Designing a minibinder against a YdjC-like protein from Salmonella enterica

The target is the cellobiose phosphotransferase system YdjC-like protein, possibly one domain of it: MERVLIVNADDFGLSKGQNYGIVEAYRNGVVTSTTALVNGEAIDHAAQLSRELPALGVGMHFVLTLGKPVSEMPGLTRDGLLGKWIWQMAEEDTLPLDEIAHELACQYQRFIDVFGREPTHLDSHHHVHMFPQIFPHRRPLCGAARDCVTY

The starting binder is: GPYALPVDDETIEKIKKALKFLSEHIPFNFKFKLKVVDDNGEVLEKIELERSASPDFDDDTVKEAYRIFSNAIKPVLQ

Predicted starting complex, target first:
């Protein structure tokens, strides 16, 4: 019985320090994959580095709790920013589900625009994928079923 | 795939010990998800190393955290 270890580093694109750290750990044979924050300030830098590392699996780390959304989300943002108040809204059953579905599609398209390819897998920042209102069947939202990996 | 490392039970236990040490001694946010999967892709074990830290860490501090993580784990994988 063969067993394999997958080591995924989260938050590719958050900062240049994050990007360089992940790349160094990959080159040292420890990190095997990463997931990118498409709204991260260093997302273009991350994409540049990934082009030099074609064997590094880059997935999408979708985000509803931090930063500026890709689309307009008046129902979830405060002063144009995402935040952790999503947890309270989930408990109160007040989530703007149409806005969230649109934003996830926009983040997915943003990933493709930046990296030039579909993500190899998908996870989420702060485990927002655990909300059943957002993901009732716990399957990732991606265009290539073969390359999607959840949780 | 290219993002998977063959491992045995002894290596998995050494990795768990190294991760526990790192979680107790590293002051920085690490966000790693480690999965042990079988030949069918079924997840046998999931280990997350995640710590909340101050957002004040600069790029060099974050790079150093990844270097420390890599140096702790790399010998176990050899």
């Amino acid at each position: 019985m063969e067993r394999v270890l997958i080591v995924n580093a989260d938050d590719f694109g958050l900062s240049k320090g994050q990007n360089y750290g992940i790349v160094e750990a990959y080159r040292n044979g420890v990190v095997t994959s990463t997931t990118a924050l498409v709204n991260g300030e260093a997302i273009d830098h991350a994409a540049q580095l990934s082009r030099e590392l074609p064997a590094l699996g880059v997935g999408m780390h979708f985000v509803l709790t931090l930063g500026k959304p890709v689309s307009e989300m008046p129902g979830l943002t405060r002063d144009g920013l995402l935040g952790k108040w999503i947890w309270q809204m989930a408990e109160e059953d007040t989530l703007p589900l149409d806005e969230i579905a649109h934003e996830l599609a926009c983040q997915y398209q943003r990933f493709i625009d930046v990296f030039g390819r579909e993500p190899t897998h998908l996870d989420s920042h702060h485990h927002v994928h655990m909300f059943p209102q957002i993901f009732p069947h716990r399957r990732p939202l991606c265009g290539a079923a073969r390359d999607c990996v959840t949780y | 795939g290219p993002y998977a490392l063959p491992v045995d039970d002894e290596t998995i236990e050494k990795i768990k010990k190294a991760l526990k040490f790192l979680s107790e001694h590293i002051p920085f946010n690490f966000k790693f998800k480690l999965k042990v999967v079988d030949d069918n892709g079924e997840v046998l074990e999931k280990i997350e190393l995640e710590r909340s830290a101050s957002p004040d860490f600069d790029d060099d501090t974050v790079k150093e955290a990844y270097r420390i993580f890599s140096n702790a784990i790399k010998p176990v994988l050899q």

All structures and binding outcomes here are computed predictions, and none comes from an experiment.

Versus the starting design, the L5V+V37G+V62T+K74S mutant is probably an equally good binder. The shortened binder side chains give up packing: position 5 on target T32, 37 on target V4 and I6, and 62 on target Q18. Positions 5 and 37 keep their backbone hydrogen bonds to the target strand, and S74 adds hydrogen bonds to target N28, which may offset the losses. The starting design stays.

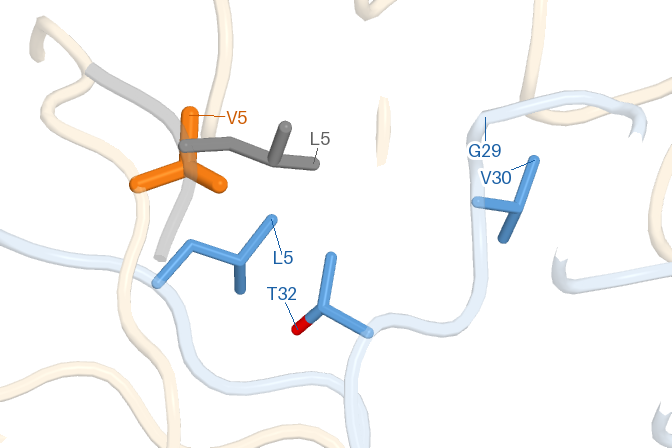
L5V near target L5, G29, V30 and T32, with the old side chain gray, the new one orange and target residues blue. Each close-up shows one of several predicted models, with close polar atoms joined by dashes; the text goes by what most predictions agree on, which may be fewer bonds.

K17E+V37L+K63V likely makes a tighter binder than the starting design. L37, on the binder's second strand, keeps its backbone pairing and offers a longer hydrophobic side chain to target V4 and I6. V63, on the second helix, touches target G17 but no longer Y20, while E17 has no steady contact. Binder E48 gains a hydrogen bond to target H127. No single mutation can be credited, and all three are carried forward.

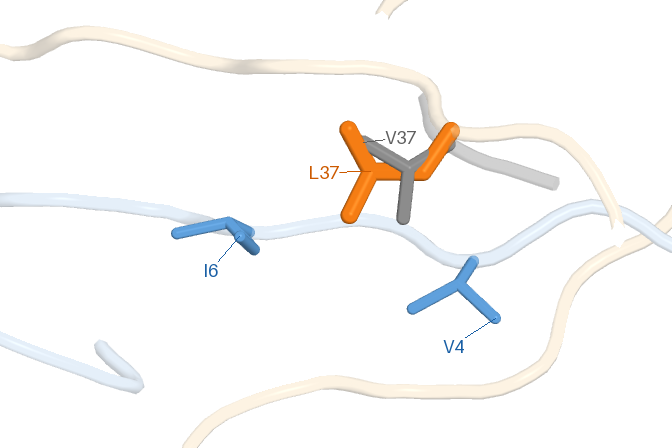
V37L beside target V4 and I6.

With L5Q+F32Y+K35E, the predicted hold on the target loosens relative to the best design so far. Q5 keeps its backbone pairing but leaves target T32, and Y32 largely loses the phenylalanine's packing on target A9 and V31. E35 pairs with target I6 through its backbone, as lysine did. Adding polar groups at two nonpolar contacts is a plausible cause, and the mutant is dropped.

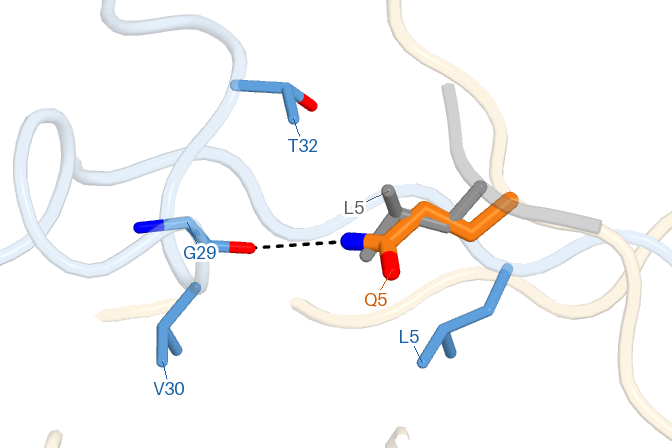
L5Q with target L5, G29, V30 and T32.

D39E+V62T+S70T seems to enhance affinity in the model. On the binder's second helix, T70 packs on target N28 where serine only grazed it, perhaps thanks to the added methyl group, and nearby K74 now packs and hydrogen-bonds there too. T62 retains valine's contacts with target G17 and Q18. E39 sits near the like charge of target E2, an unlikely source of benefit. This becomes the best design so far.

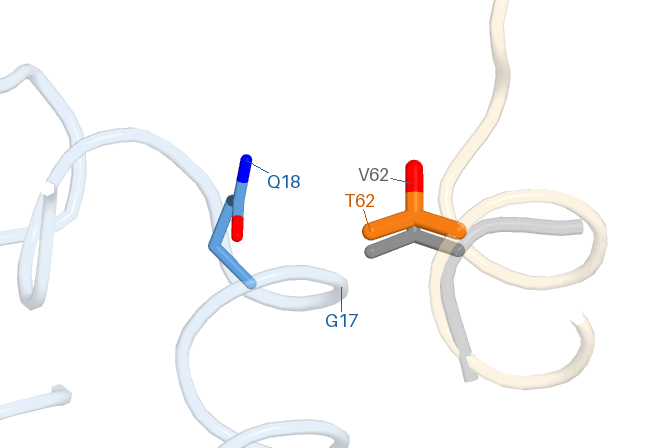
V62T against target G17 and Q18.

Versus the best design so far, Y3E+K31R+K35E is probably an equally good binder. E3, in the binder's opening loop, loses the ring's packing on target T32 and A55 through G57 but keeps a backbone hydrogen bond to T32. R31 and E35 preserve the contacts with target D10 and I6. These backbone links may be what lets the side chains vary. Nothing is carried forward.

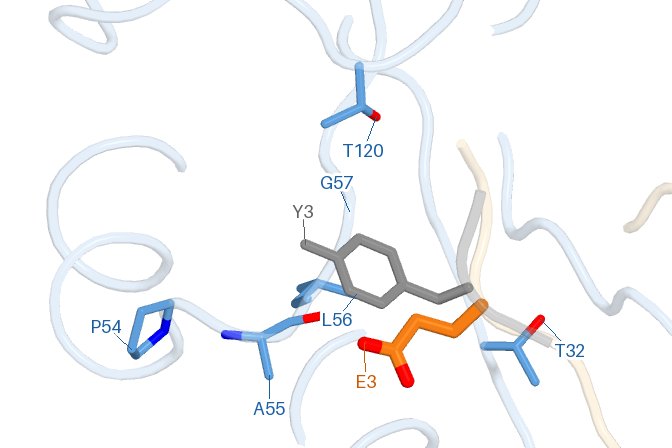
Y3E near target T32, P54, A55, L56, G57 and T120.

Y3R+A4L+F32Y likely makes the binder looser. R3 trades packing on target A55 through G57 for contacts with target Y26. L4 reaches target I6 as well as V4, and Y32 adds target V7 to A9 and V31. These richer contacts do not explain the decline, and the mutant is set aside.

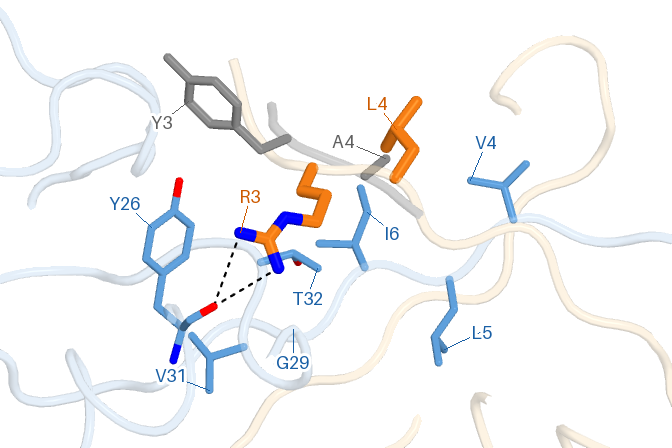
Y3R and A4L among target V4, L5, I6, Y26, G29, V31 and T32.

With L5Q+F32Y, the modelled hold on the target loosens. Again Q5 loses target T32 and Y32 slips off target A9 and V31, so K35E is not needed for this kind of decline. Valine at binder position 5 also lost T32 in a mutant that held level, which suggests that glutamine's polarity, or the accompanying tyrosine, matters more than that contact. Neither mutation is kept.

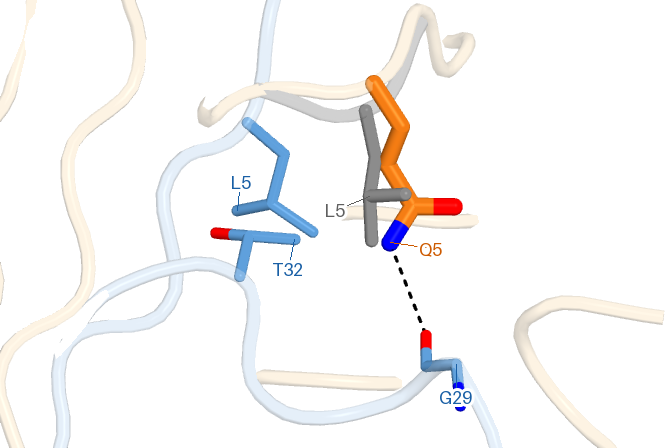
L5Q beside target L5, G29 and T32.

P2G+F32Y+Y66H+V76A is predicted to enhance affinity. H66, on the second helix, keeps tyrosine's hydrogen bond to target Q18 and its packing on G21 with a smaller ring, though it loses I22. G2 gives up proline's contact with target I6 and may free the opening loop, where binder Y3 now reaches target Y26. A76 makes no steady contact. Y32 stays on target A9 and V31 this time, so its effect appears to depend on the mutations around it. All four enter the best design so far.

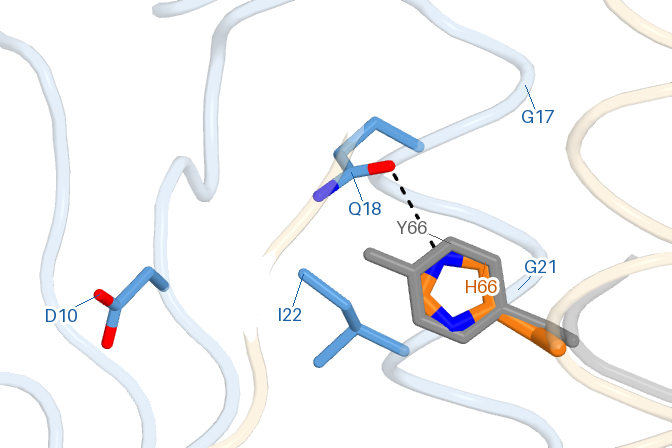
Y66H with target D10, G17, Q18, G21 and I22.

Versus the best design so far, K31R+L37V+K46R+H66Y is probably a much weaker binder. V37 no longer reaches target I6, and R46 loses lysine's packing on target Y151. R31 exchanges a hydrogen bond to target H127 for a salt bridge with D11, while Y66 regains packing on target Q18 and I22. Two of these mutations undo parts of earlier gains, but the contacts do not account for so large a drop. The mutant is discarded.

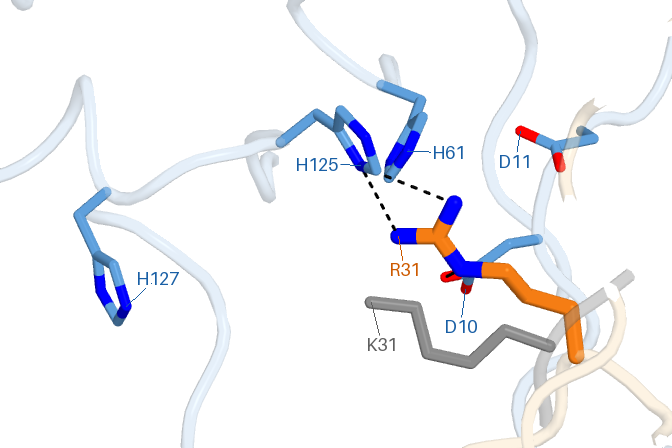
K31R near target D10, D11, H61, H125 and H127.

F30I+K31R likely makes the binder tighter. R31, on the second strand, still pairs with and packs on target D10, and hydrogen-bonds to target H126 in place of H127. Its long, positive side chain should suit this patch of aspartates and histidines, though the earlier R31 mutants show it guarantees nothing. I30 only brushes target Q18, as phenylalanine did, but the backbone of neighboring N29 gains a hydrogen bond to Q18, and Y32 adds packing on target V7. The pair joins the best design so far.

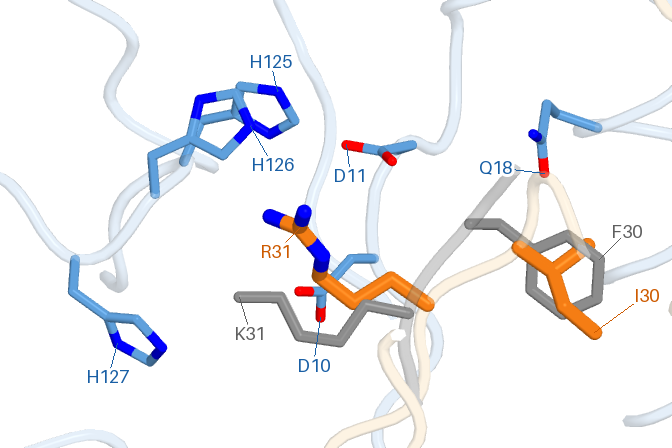
K31R and F30I with target D10, D11, Q18, H125, H126 and H127.

With D9H+K46R+E48S, the computed hold on the target is about unchanged. H9, on the first helix, forfeits the salt bridge with target R3, and S48 loses the hydrogen bond to target H127. Position 46 has no steady contact before or after. Both polar links look dispensable, although new packing by binder V7 and K35 may compensate. The mutations are not retained.

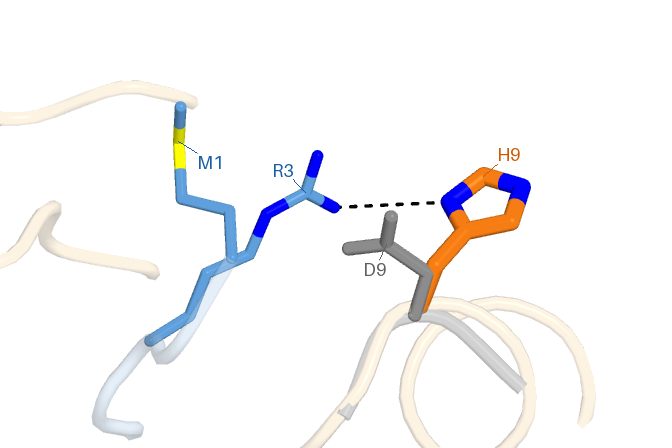
D9H beside target M1 and R3.

R31K+L34Y+L37F is predicted to diminish affinity sharply. All three lie on the second strand. K31 loses the hydrogen bond to target H126, Y34 brings a hydroxyl to nonpolar target L5 and V7, and F37 packs on target I6 but no longer V4. Bulkier rings may disturb the strand's fit, since binder N29 and Y32 also lose their recently gained contacts. The mutant is dropped.

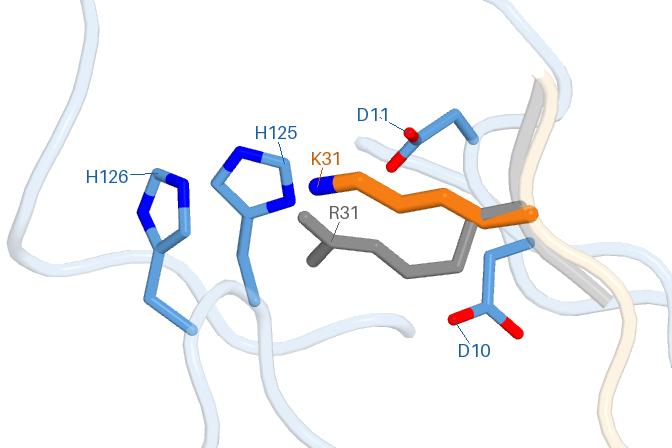
R31K with target D10, D11, H125 and H126.

Versus the best design so far, L5F+L34F+E50Q is probably an equally good binder. F5 extends its packing from target T32 to L5, V7, G29 and V30, F34 keeps leucine's contacts with target L5 and V7, and Q50 loses a faint contact with target H127. Binder Y32 loses target V7, so the rings may simply redistribute packing. The tolerance of F34 suggests that bulk at 34 alone does not explain the preceding drop. None of the three is kept.

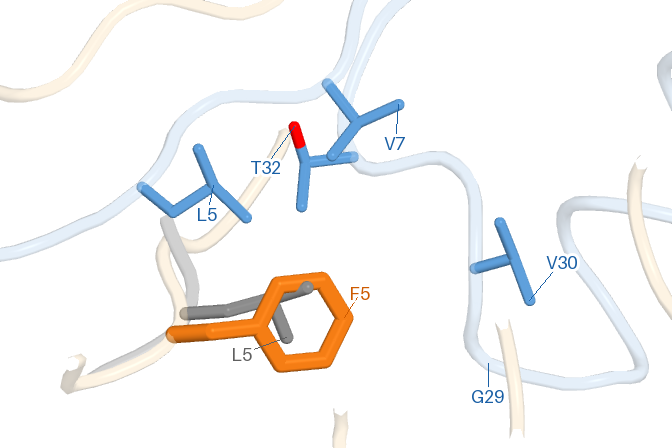
L5F among target L5, V7, G29, V30 and T32.

G1Y+V7H likely makes the binder looser. Y1 gains packing on target I6, but H7, on the first strand, loses both packing and backbone pairing with target R3. The backbone bond between binder L5 and target L5 also goes. Replacing a strand-favoring valine with a polar ring plausibly unzips this pairing, though Y1 may contribute. The mutant is set aside.

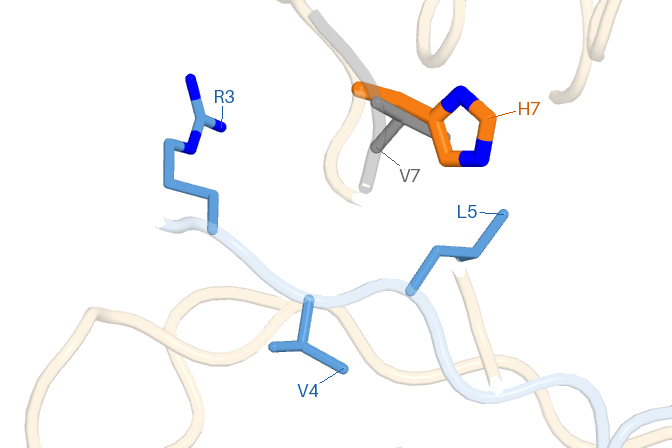
V7H next to target R3, V4 and L5.

With L44Y+H66A+F69M, the predicted hold on the target loosens greatly, and the model finds no reliable binding arrangement. Beforehand, L44 on the third strand packs on target R3, H66 hydrogen-bonds to target Q18 and packs on G21 and I22, and F69 packs on target V7 and V30. Removing two rings may unseat the second helix, but the new contacts are unknown and L44Y could share the blame. Nothing is carried forward.

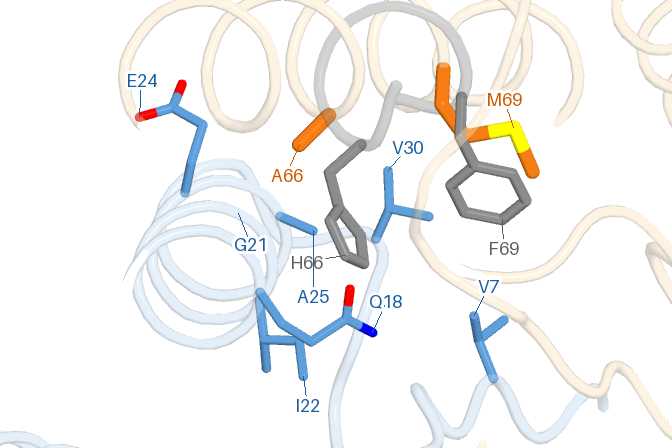
H66A and F69M with target V7, Q18, G21, I22, E24, A25 and V30.

Y3H+Y32F seems to diminish modelled affinity. H3 stays on target T32 and touches A55, but loses packing on target Y26 and hydrogen bonds to the backbone of V31 and T32. F32 keeps target A9 and V31 but loses V7. Either tyrosine could matter in this setting, and both are retained.

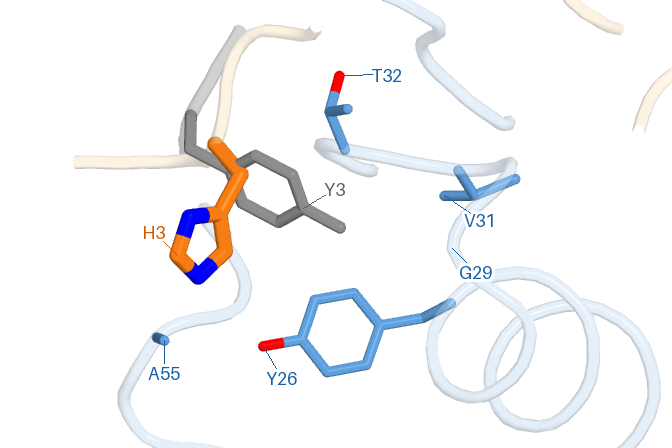
Y3H near target Y26, G29, V31, T32 and A55.

The best design overall comes from the F30I+K31R mutant and is predicted to bind far better than the start. It carries P2G+K17E+F30I+K31R+F32Y+V37L+D39E+V62T+K63V+Y66H+S70T+V76A, giving the sequence: GGYALPVDDETIEKIKEALKFLSEHIPFNIRYKLKVLDENGEVLEKIELERSASPDFDDDTTVEAHRIFTNAIKPALQ

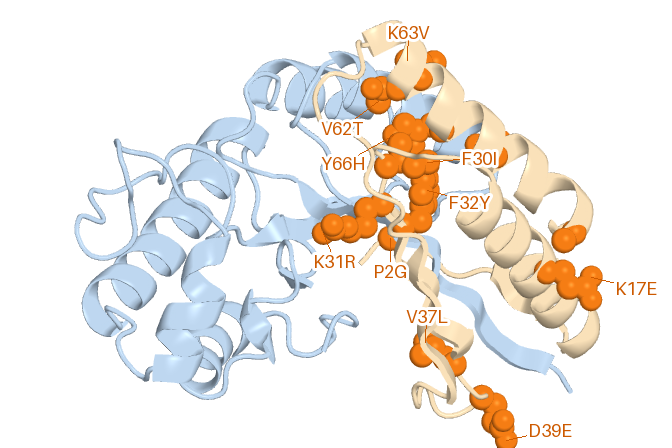
The whole final complex, with the target pale blue, the binder pale orange and side chains that differ from the start as orange spheres.

The predictions favor a binder that pairs backbone to backbone with the target stretch from R3 to D10, through binder positions 5, 7, 31, 33, 35 and 37. Along this stretch they favor nonpolar side chains: leucine, valine or phenylalanine at 5, valine at 7, and leucine or phenylalanine at 34. Leucine at 37 covers target V4 and I6, although an early mutant tolerates glycine there. Near target D10 the favored design has positive R31 and K33, and it places Y32 on target V7, A9 and V31 and Y3 on target Y26 and T32. The value of R31 and both tyrosines appears to depend on context.

On the second helix, the predictions favor small side chains at 62 and 63 against target G17, a hydrogen-bonding ring at 66 for target Q18, phenylalanine at 69 on target V7 and V30, and threonine at 70 by target N28. The charges at binder positions 9, 35 and 48 look negotiable. Because every mutant combines mutations, the cautions apply to combinations: the predictions disfavor those with polar side chains at 5 or 7, Y34 together with F37, or loss of the rings at 66 and 69, and they do not reliably reward extra contacts.